# Shaping a helical minibinder against a rubrerythrin-domain protein

The starting design is a 67-residue minibinder that lays its second and third helices against a helical surface of its target, a bacterial rubrerythrin diiron-binding domain-containing protein.

Target sequence: MKEADIFEMLIEHELAVGHLYEALAQTVKEREHLWRALAEDEMRHAKWLRTLHEVTRASKCSWAGTRLRAQAIRTSISYVEKLIERAKRGGFTLLQALSVAGDLENALLERQFSKLKDSAPAEIRPLLTRLAEETERHQKLVSKALDSERRRDDQARGLTGSEEIHGGRNSAKGTESIIDDEAGRVA

Starting design: MDAEEEYREAAERFQRIKDSGDFSKKELTDLIFEAIDVSNEASDPELKKKVYSLLPEQLKFNAEFTQ

Every structure and binding outcome here comes from computation rather than experiment.

On the binder's second helix, Ile32, Phe33 and Ile36 cover a patch formed by target Trp48, Thr51, Leu52 and Leu127. Around them, binder Asp30 and Asp37 form salt bridges with target Arg130 and Arg44, respectively, and binder Asn40 hydrogen-bonds to target Thr51. The third helix brings Tyr52, Leu55, Pro56, Leu59 and Ala63 to a strip running from target Glu54 and Val55 to Glu123.

## The second helix and its surroundings

The first trial changes binder threonine 29 to valine and isoleucine 36 to leucine. The threonine grazes target Leu127 and Arg130, while the isoleucine rests on target Trp48, Thr51 and Leu52. The variant ranks far lower than the starting design and has no reliable placement on the target. Either the lost hydroxyl or the altered branching could matter, but their effects cannot be separated.

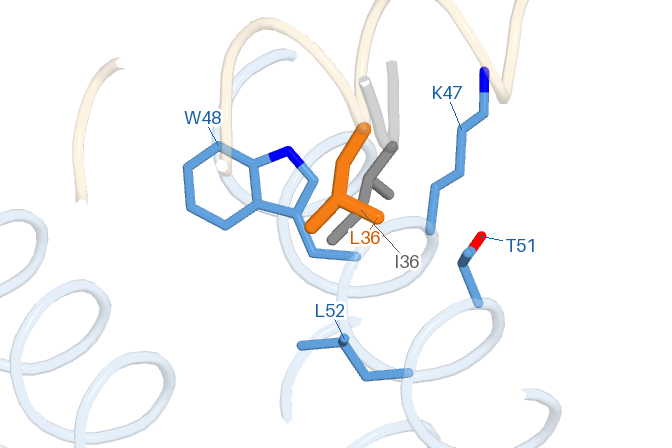
Isoleucine 36 to leucine beside target Lys47, Trp48, Thr51 and Leu52, with the old side chain gray, the new one orange and target residues blue. Dashes in these pictures mark polar contacts in a single prediction; the text goes by what most predictions agree on, which may be fewer bonds.

Tyrosine 7 to phenylalanine, in the first helix, comes with lysine 25 to glutamine, in the second; neither original residue touches the target steadily. This pair ranks lower. Binder Gln25 meets target Pro126 and the pose shifts, bringing new salt bridges but breaking the packing of binder Asn40, Tyr52 and Pro56. Binder Asp30 also approaches target Glu133, so repulsion between like charges may add to the cost.

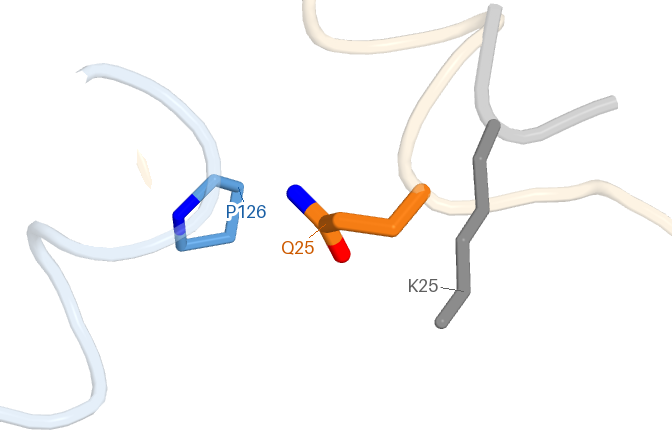
Lysine 25 to glutamine, with target Pro126.

Binder Phe33 lies against target Trp48, Leu127 and Arg130, and binder Tyr52 touches target Thr51 while hydrogen-bonding to Glu54. Changing phenylalanine 33 to glutamine and tyrosine 52 to asparagine is computed to be strongly unfavorable. No dependable pose emerges, plausibly because polar amides cover these surfaces less well than rings do.

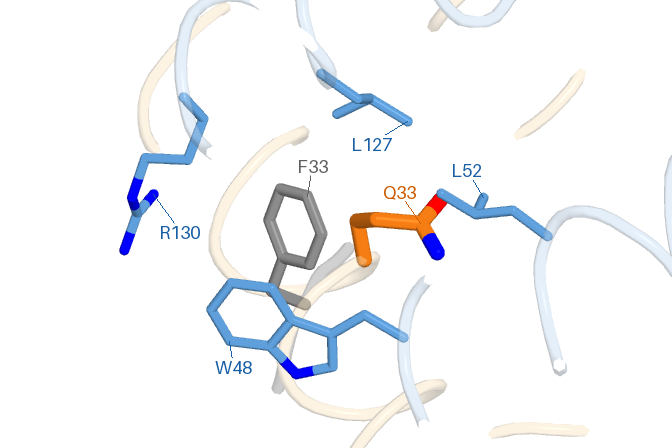
Phenylalanine 33 to glutamine, overlaid on the earlier pose among target Trp48, Leu52, Leu127 and Arg130.

The next trial combines aspartate 30 to threonine, phenylalanine 33 to histidine and aspartate 37 to arginine, replacing the ring on target Trp48 and the acids paired with target Arg130 and Arg44. It ranks far lower, and its position is uncertain. A more polar ring and the loss of negative charge opposite the arginines are both likely costs.

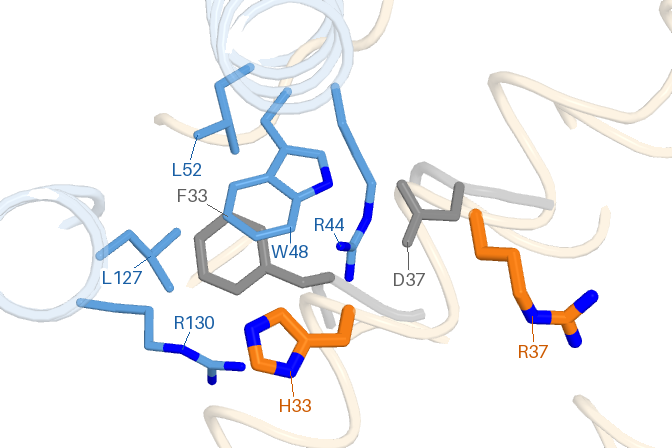
Phenylalanine 33 to histidine and aspartate 37 to arginine, overlaid on the earlier pose near target Arg44, Trp48, Leu127 and Arg130.

Aspartate 37 to proline is paired with asparagine 62 to serine. Besides its salt bridge, the aspartate hydrogen-bonds to target Trp48; the asparagine only brushes target Pro126 and Leu127. The result is computed to be highly unfavorable, with no settled pose. Proline can make neither of the aspartate's polar bonds and may also distort the helix.

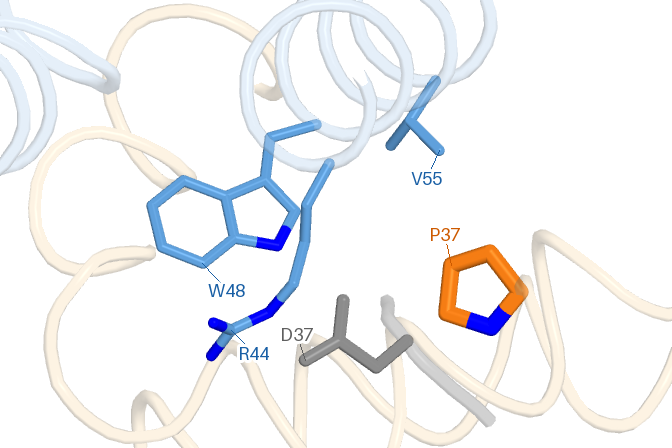
Aspartate 37 to proline, overlaid on the earlier pose with target Arg44, Trp48 and Val55.

Isoleucine 32 to valine, phenylalanine 33 to tryptophan and asparagine 62 to alanine all alter residues that reach target Leu127, the last only faintly. Together they rank far below the starting design, and the binder cannot be placed with confidence. Valine may leave a gap, while tryptophan may crowd the space that phenylalanine fills.

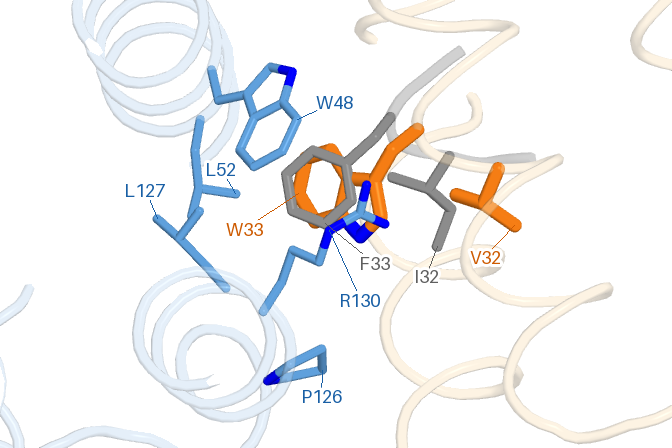
Phenylalanine 33 to tryptophan and isoleucine 32 to valine, with target Trp48, Leu52, Pro126, Leu127 and Arg130.

Another trial changes aspartate 30 to proline and aspartate 37 to arginine, the partners of target Arg130 and Arg44. It is computed to be very unfavorable and yields no trustworthy pose, even with binder Phe33 intact. A proline within the helix and a positive charge facing target Arg44 are each plausible causes.

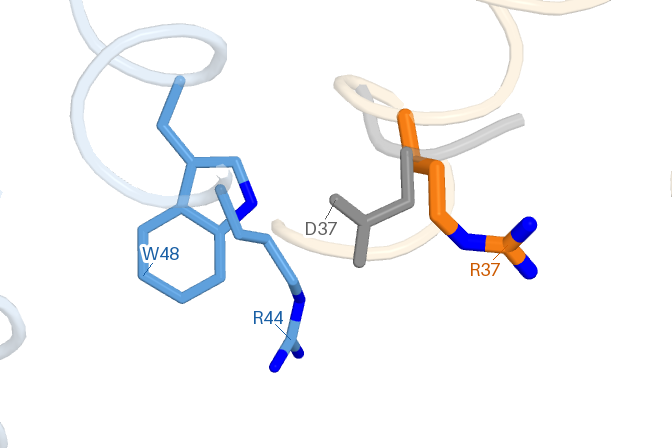
Aspartate 37 to arginine, overlaid on the earlier pose beside target Arg44 and Trp48.

Binder Ile32 touches target Leu127, and binder Asn40 leans on target Lys47 while bonding to Thr51. With isoleucine 32 to valine and asparagine 40 to alanine, the design ranks far lower. Its contacts are unresolved, though shortening both side chains may remove too much packing.

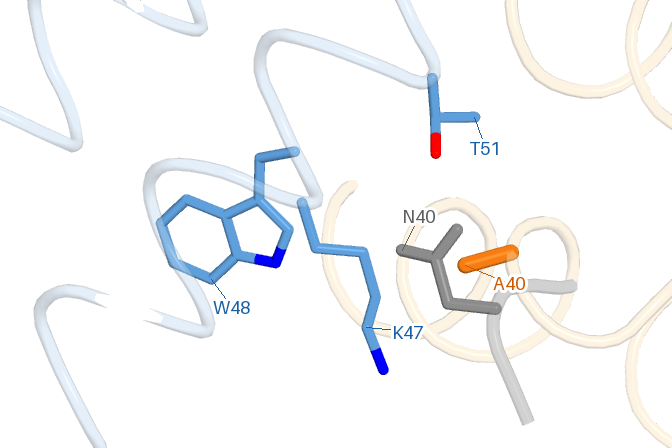
Asparagine 40 to alanine, with target Lys47, Trp48 and Thr51.

## The third helix and its neighbors

Phenylalanine 33 to tryptophan, at the patch around target Trp48, now accompanies leucine 55 to serine, which replaces a contact with target Val55. The combination ranks far lower and finds no clear pose. Both variants carrying Trp33 fare poorly, suggesting a limit on ring size, but here serine also gives up nonpolar surface.

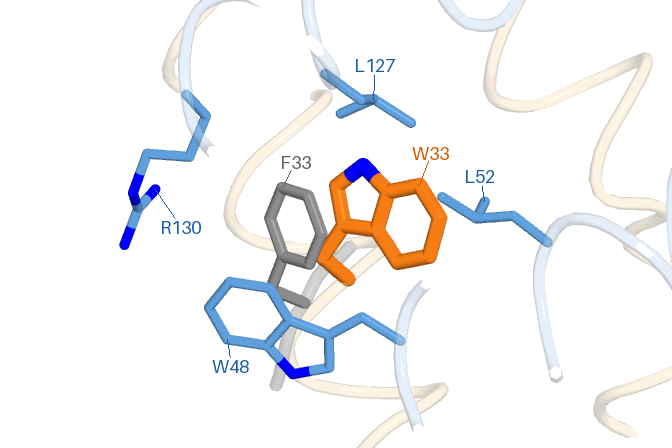
Phenylalanine 33 to tryptophan, overlaid on the earlier pose among target Trp48, Leu52, Leu127 and Arg130.

The following trial changes asparagine 40 to valine, tyrosine 52 to histidine and proline 56 to alanine. The asparagine and tyrosine hydrogen-bond to target Thr51 and Glu54, respectively, and the proline sits against target Val55. This variant ranks higher and becomes the best design so far, with all three changes carried forward.

Binder Val40 stays on target Lys47, binder His52 rests on target Glu54 and Val55, and binder Ala56 only skims that valine. The old hydrogen bonds disappear, as does the salt bridge from binder Asp37 to target Arg44, so the contacts do not explain the gain. Removing proline may steady the third helix, although no variant isolates that change.

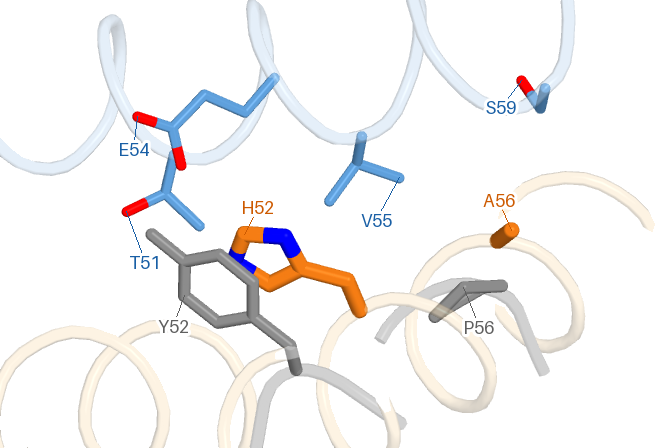
Tyrosine 52 to histidine and proline 56 to alanine, with target Thr51, Glu54, Val55 and Ser59.

On this new background, isoleucine 36 to asparagine and leucine 55 to phenylalanine alter the contacts with target Trp48, Thr51 and Leu52, and with target Val55, respectively. They are computed to be strongly unfavorable, leaving the pose in doubt. An amide probably suits the largely nonpolar patch poorly, and phenylalanine may be too bulky for its site.

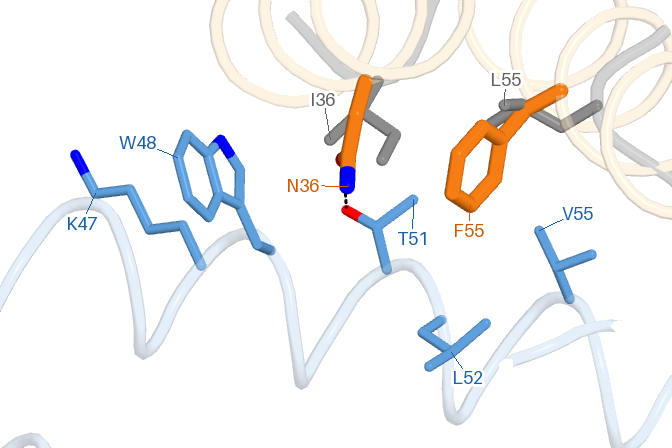
Isoleucine 36 to asparagine and leucine 55 to phenylalanine, with target Lys47, Trp48, Thr51, Leu52 and Val55.

Binder Lys60 and Asn62 lie just within reach of target Glu123 and Pro126, respectively. Lysine 60 to glutamate with asparagine 62 to threonine ranks lower than the best design so far. Binder Thr62 settles against target Pro126, but binder Glu60 has no lasting contact. Reversing a positive charge near the target's glutamate may outweigh the added packing.

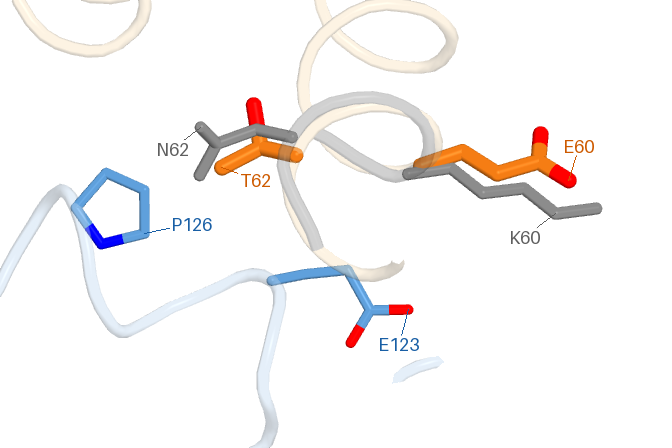
Asparagine 62 to threonine and lysine 60 to glutamate, with target Glu123 and Pro126.

## The surface around target Arg44 and Trp48

Isoleucine 17 to methionine and glutamate 41 to aspartate involve residues with no consistent target contact. The pair is computed to be favorable, and both changes are kept. Binder Asp41 forms a salt bridge with target Arg44, and binder Asp37 regains its own, while Met17 stays off the interface in the first helix. The shorter acid may position its charge better, though a contribution from methionine cannot be excluded.

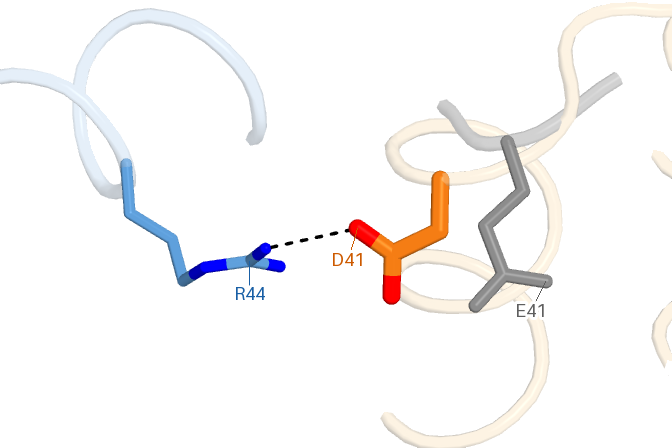
Glutamate 41 to aspartate, with target Arg44.

Next come aspartate 37 to tyrosine, valine 40 to tyrosine and alanine 63 to histidine. The aspartate bonds to target Arg44 and Trp48, the valine touches target Lys47, and the alanine fits against target Ala122 and Glu123. The variant ranks far lower. Both tyrosines pack against and hydrogen-bond to target Trp48, and the histidine retains target Glu123, but the salt bridges from binder positions 37 and 41 are gone. Added aromatic contact apparently cannot replace charge pairing with target Arg44.

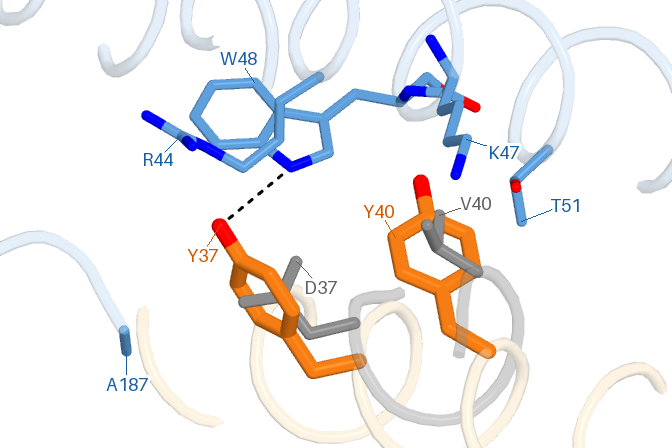
Valine 40 to tyrosine and aspartate 37 to tyrosine, with target Arg44, Lys47, Trp48 and Thr51.

Lysine 25 to glutamine and isoleucine 36 to leucine, each tried earlier, now appear together. The lysine has no regular partner, and the isoleucine covers target Trp48, Thr51 and Leu52. This design ranks higher and takes over as the best design so far. Binder Leu36 keeps the same neighbors, binder Gln25 grazes target Pro126, and binder His52 leaves target Glu54, none of which clearly explains the gain. The earlier setbacks may therefore reflect the accompanying changes or the different background.

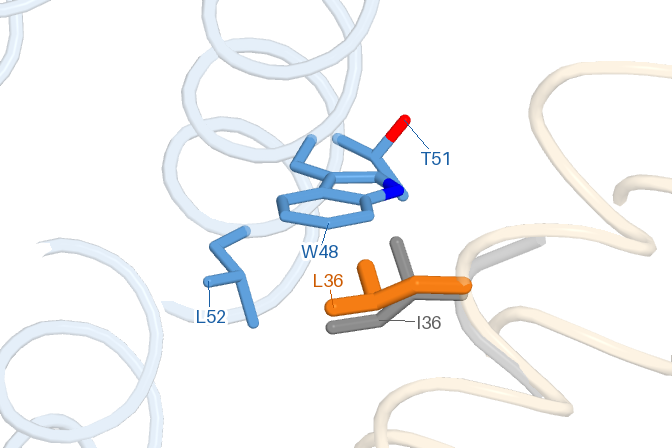
Isoleucine 36 to leucine, with target Trp48, Thr51 and Leu52.

## The surface from target Ala122 to Arg130

Binder Asp30 now only brushes target Arg130, binder Phe33 contacts target Trp48, Pro126, Leu127 and Arg130, and binder Asp37 holds target Arg44 and Trp48. Changing aspartate 30 to glutamate, phenylalanine 33 to leucine and aspartate 37 to phenylalanine is computed to be highly unfavorable. The glutamate finds no steady partner, and the leucine keeps only target Pro126 and Arg130. Binder Phe37 lies on target Trp48 and Arg130, binder Leu36 moves from target Trp48 to Leu127, and the salt bridges to target Arg44 vanish. Lost charge pairing and rearranged packing probably both contribute.

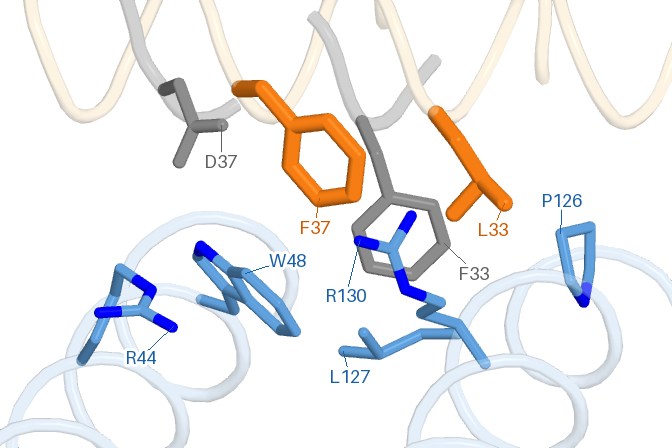
Phenylalanine 33 to leucine and aspartate 37 to phenylalanine, with target Arg44, Trp48, Pro126, Leu127 and Arg130.

Leucine 59 to alanine is combined with lysine 60 to arginine and asparagine 62 to arginine. The leucine spans target Leu52 and Glu123, the lysine skims that glutamate, and the asparagine rests on target Pro126. The design ranks far lower. The alanine scarcely reaches target Thr56, binder Arg60 makes no stable contact, and binder Arg62 stays on target Pro126, while binder Ala63 loses target Ala122. The gap left by leucine is a likely cost.

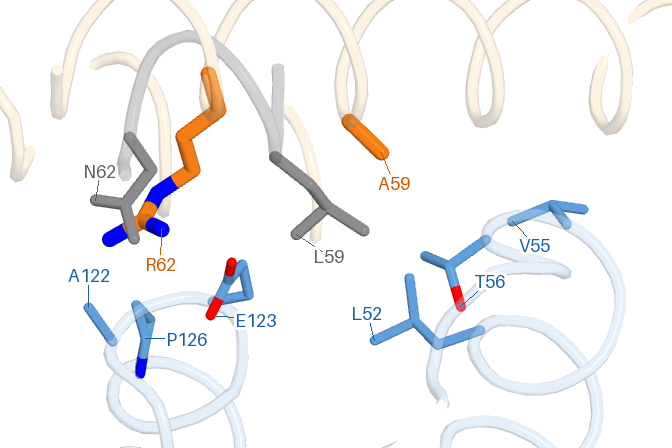
Leucine 59 to alanine and asparagine 62 to arginine, with target Leu52, Thr56, Ala122, Glu123 and Pro126.

## The interface as a whole

The overall best design comes from the trial that pairs lysine 25 to glutamine with isoleucine 36 to leucine. It also carries Met17, Val40, Asp41, His52 and Ala56, ranks far higher than the starting design, and has a confidently predicted interface.

Final design: MDAEEEYREAAERFQRMKDSGDFSQKELTDLIFEALDVSVDASDPELKKKVHSLLAEQLKFNAEFTQ

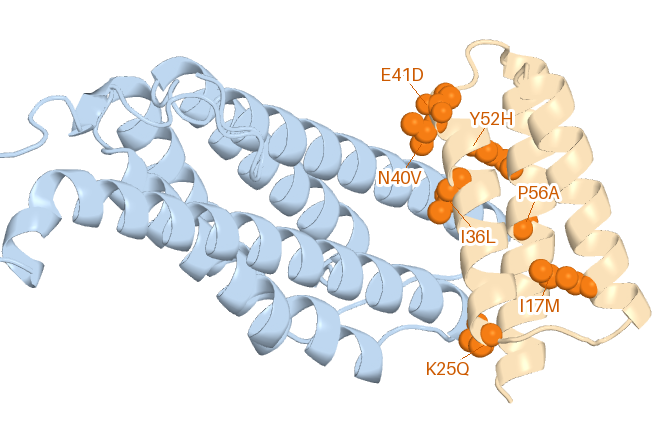
The whole final complex, with the target pale blue, the binder pale orange and side chains that differ from the start as orange spheres.

The predictions favor a nonpolar center on the binder's second helix, with phenylalanine at 33 between target Trp48 and Leu127 and an aliphatic residue, here leucine, at 36 over target Trp48, Thr51 and Leu52. Beside it, they favor aspartates at binder positions 37 and 41 facing target Arg44, and a compact valine at 40 against target Lys47. On the third helix, the preferred design keeps leucines at 55 and 59 against target Val55 and Leu52, with histidine at 52 and alanines at 56 and 63.

Because changes always come in groups, each preference is an inference. Within that limit, the predictions argue against polar, smaller or larger replacements for binder Phe33, a polar residue at 36, shorter side chains at 32, 55 or 59, and proline in the second helix. They also disfavor an acid at 60 near target Glu123, and every tested replacement of binder Asp37.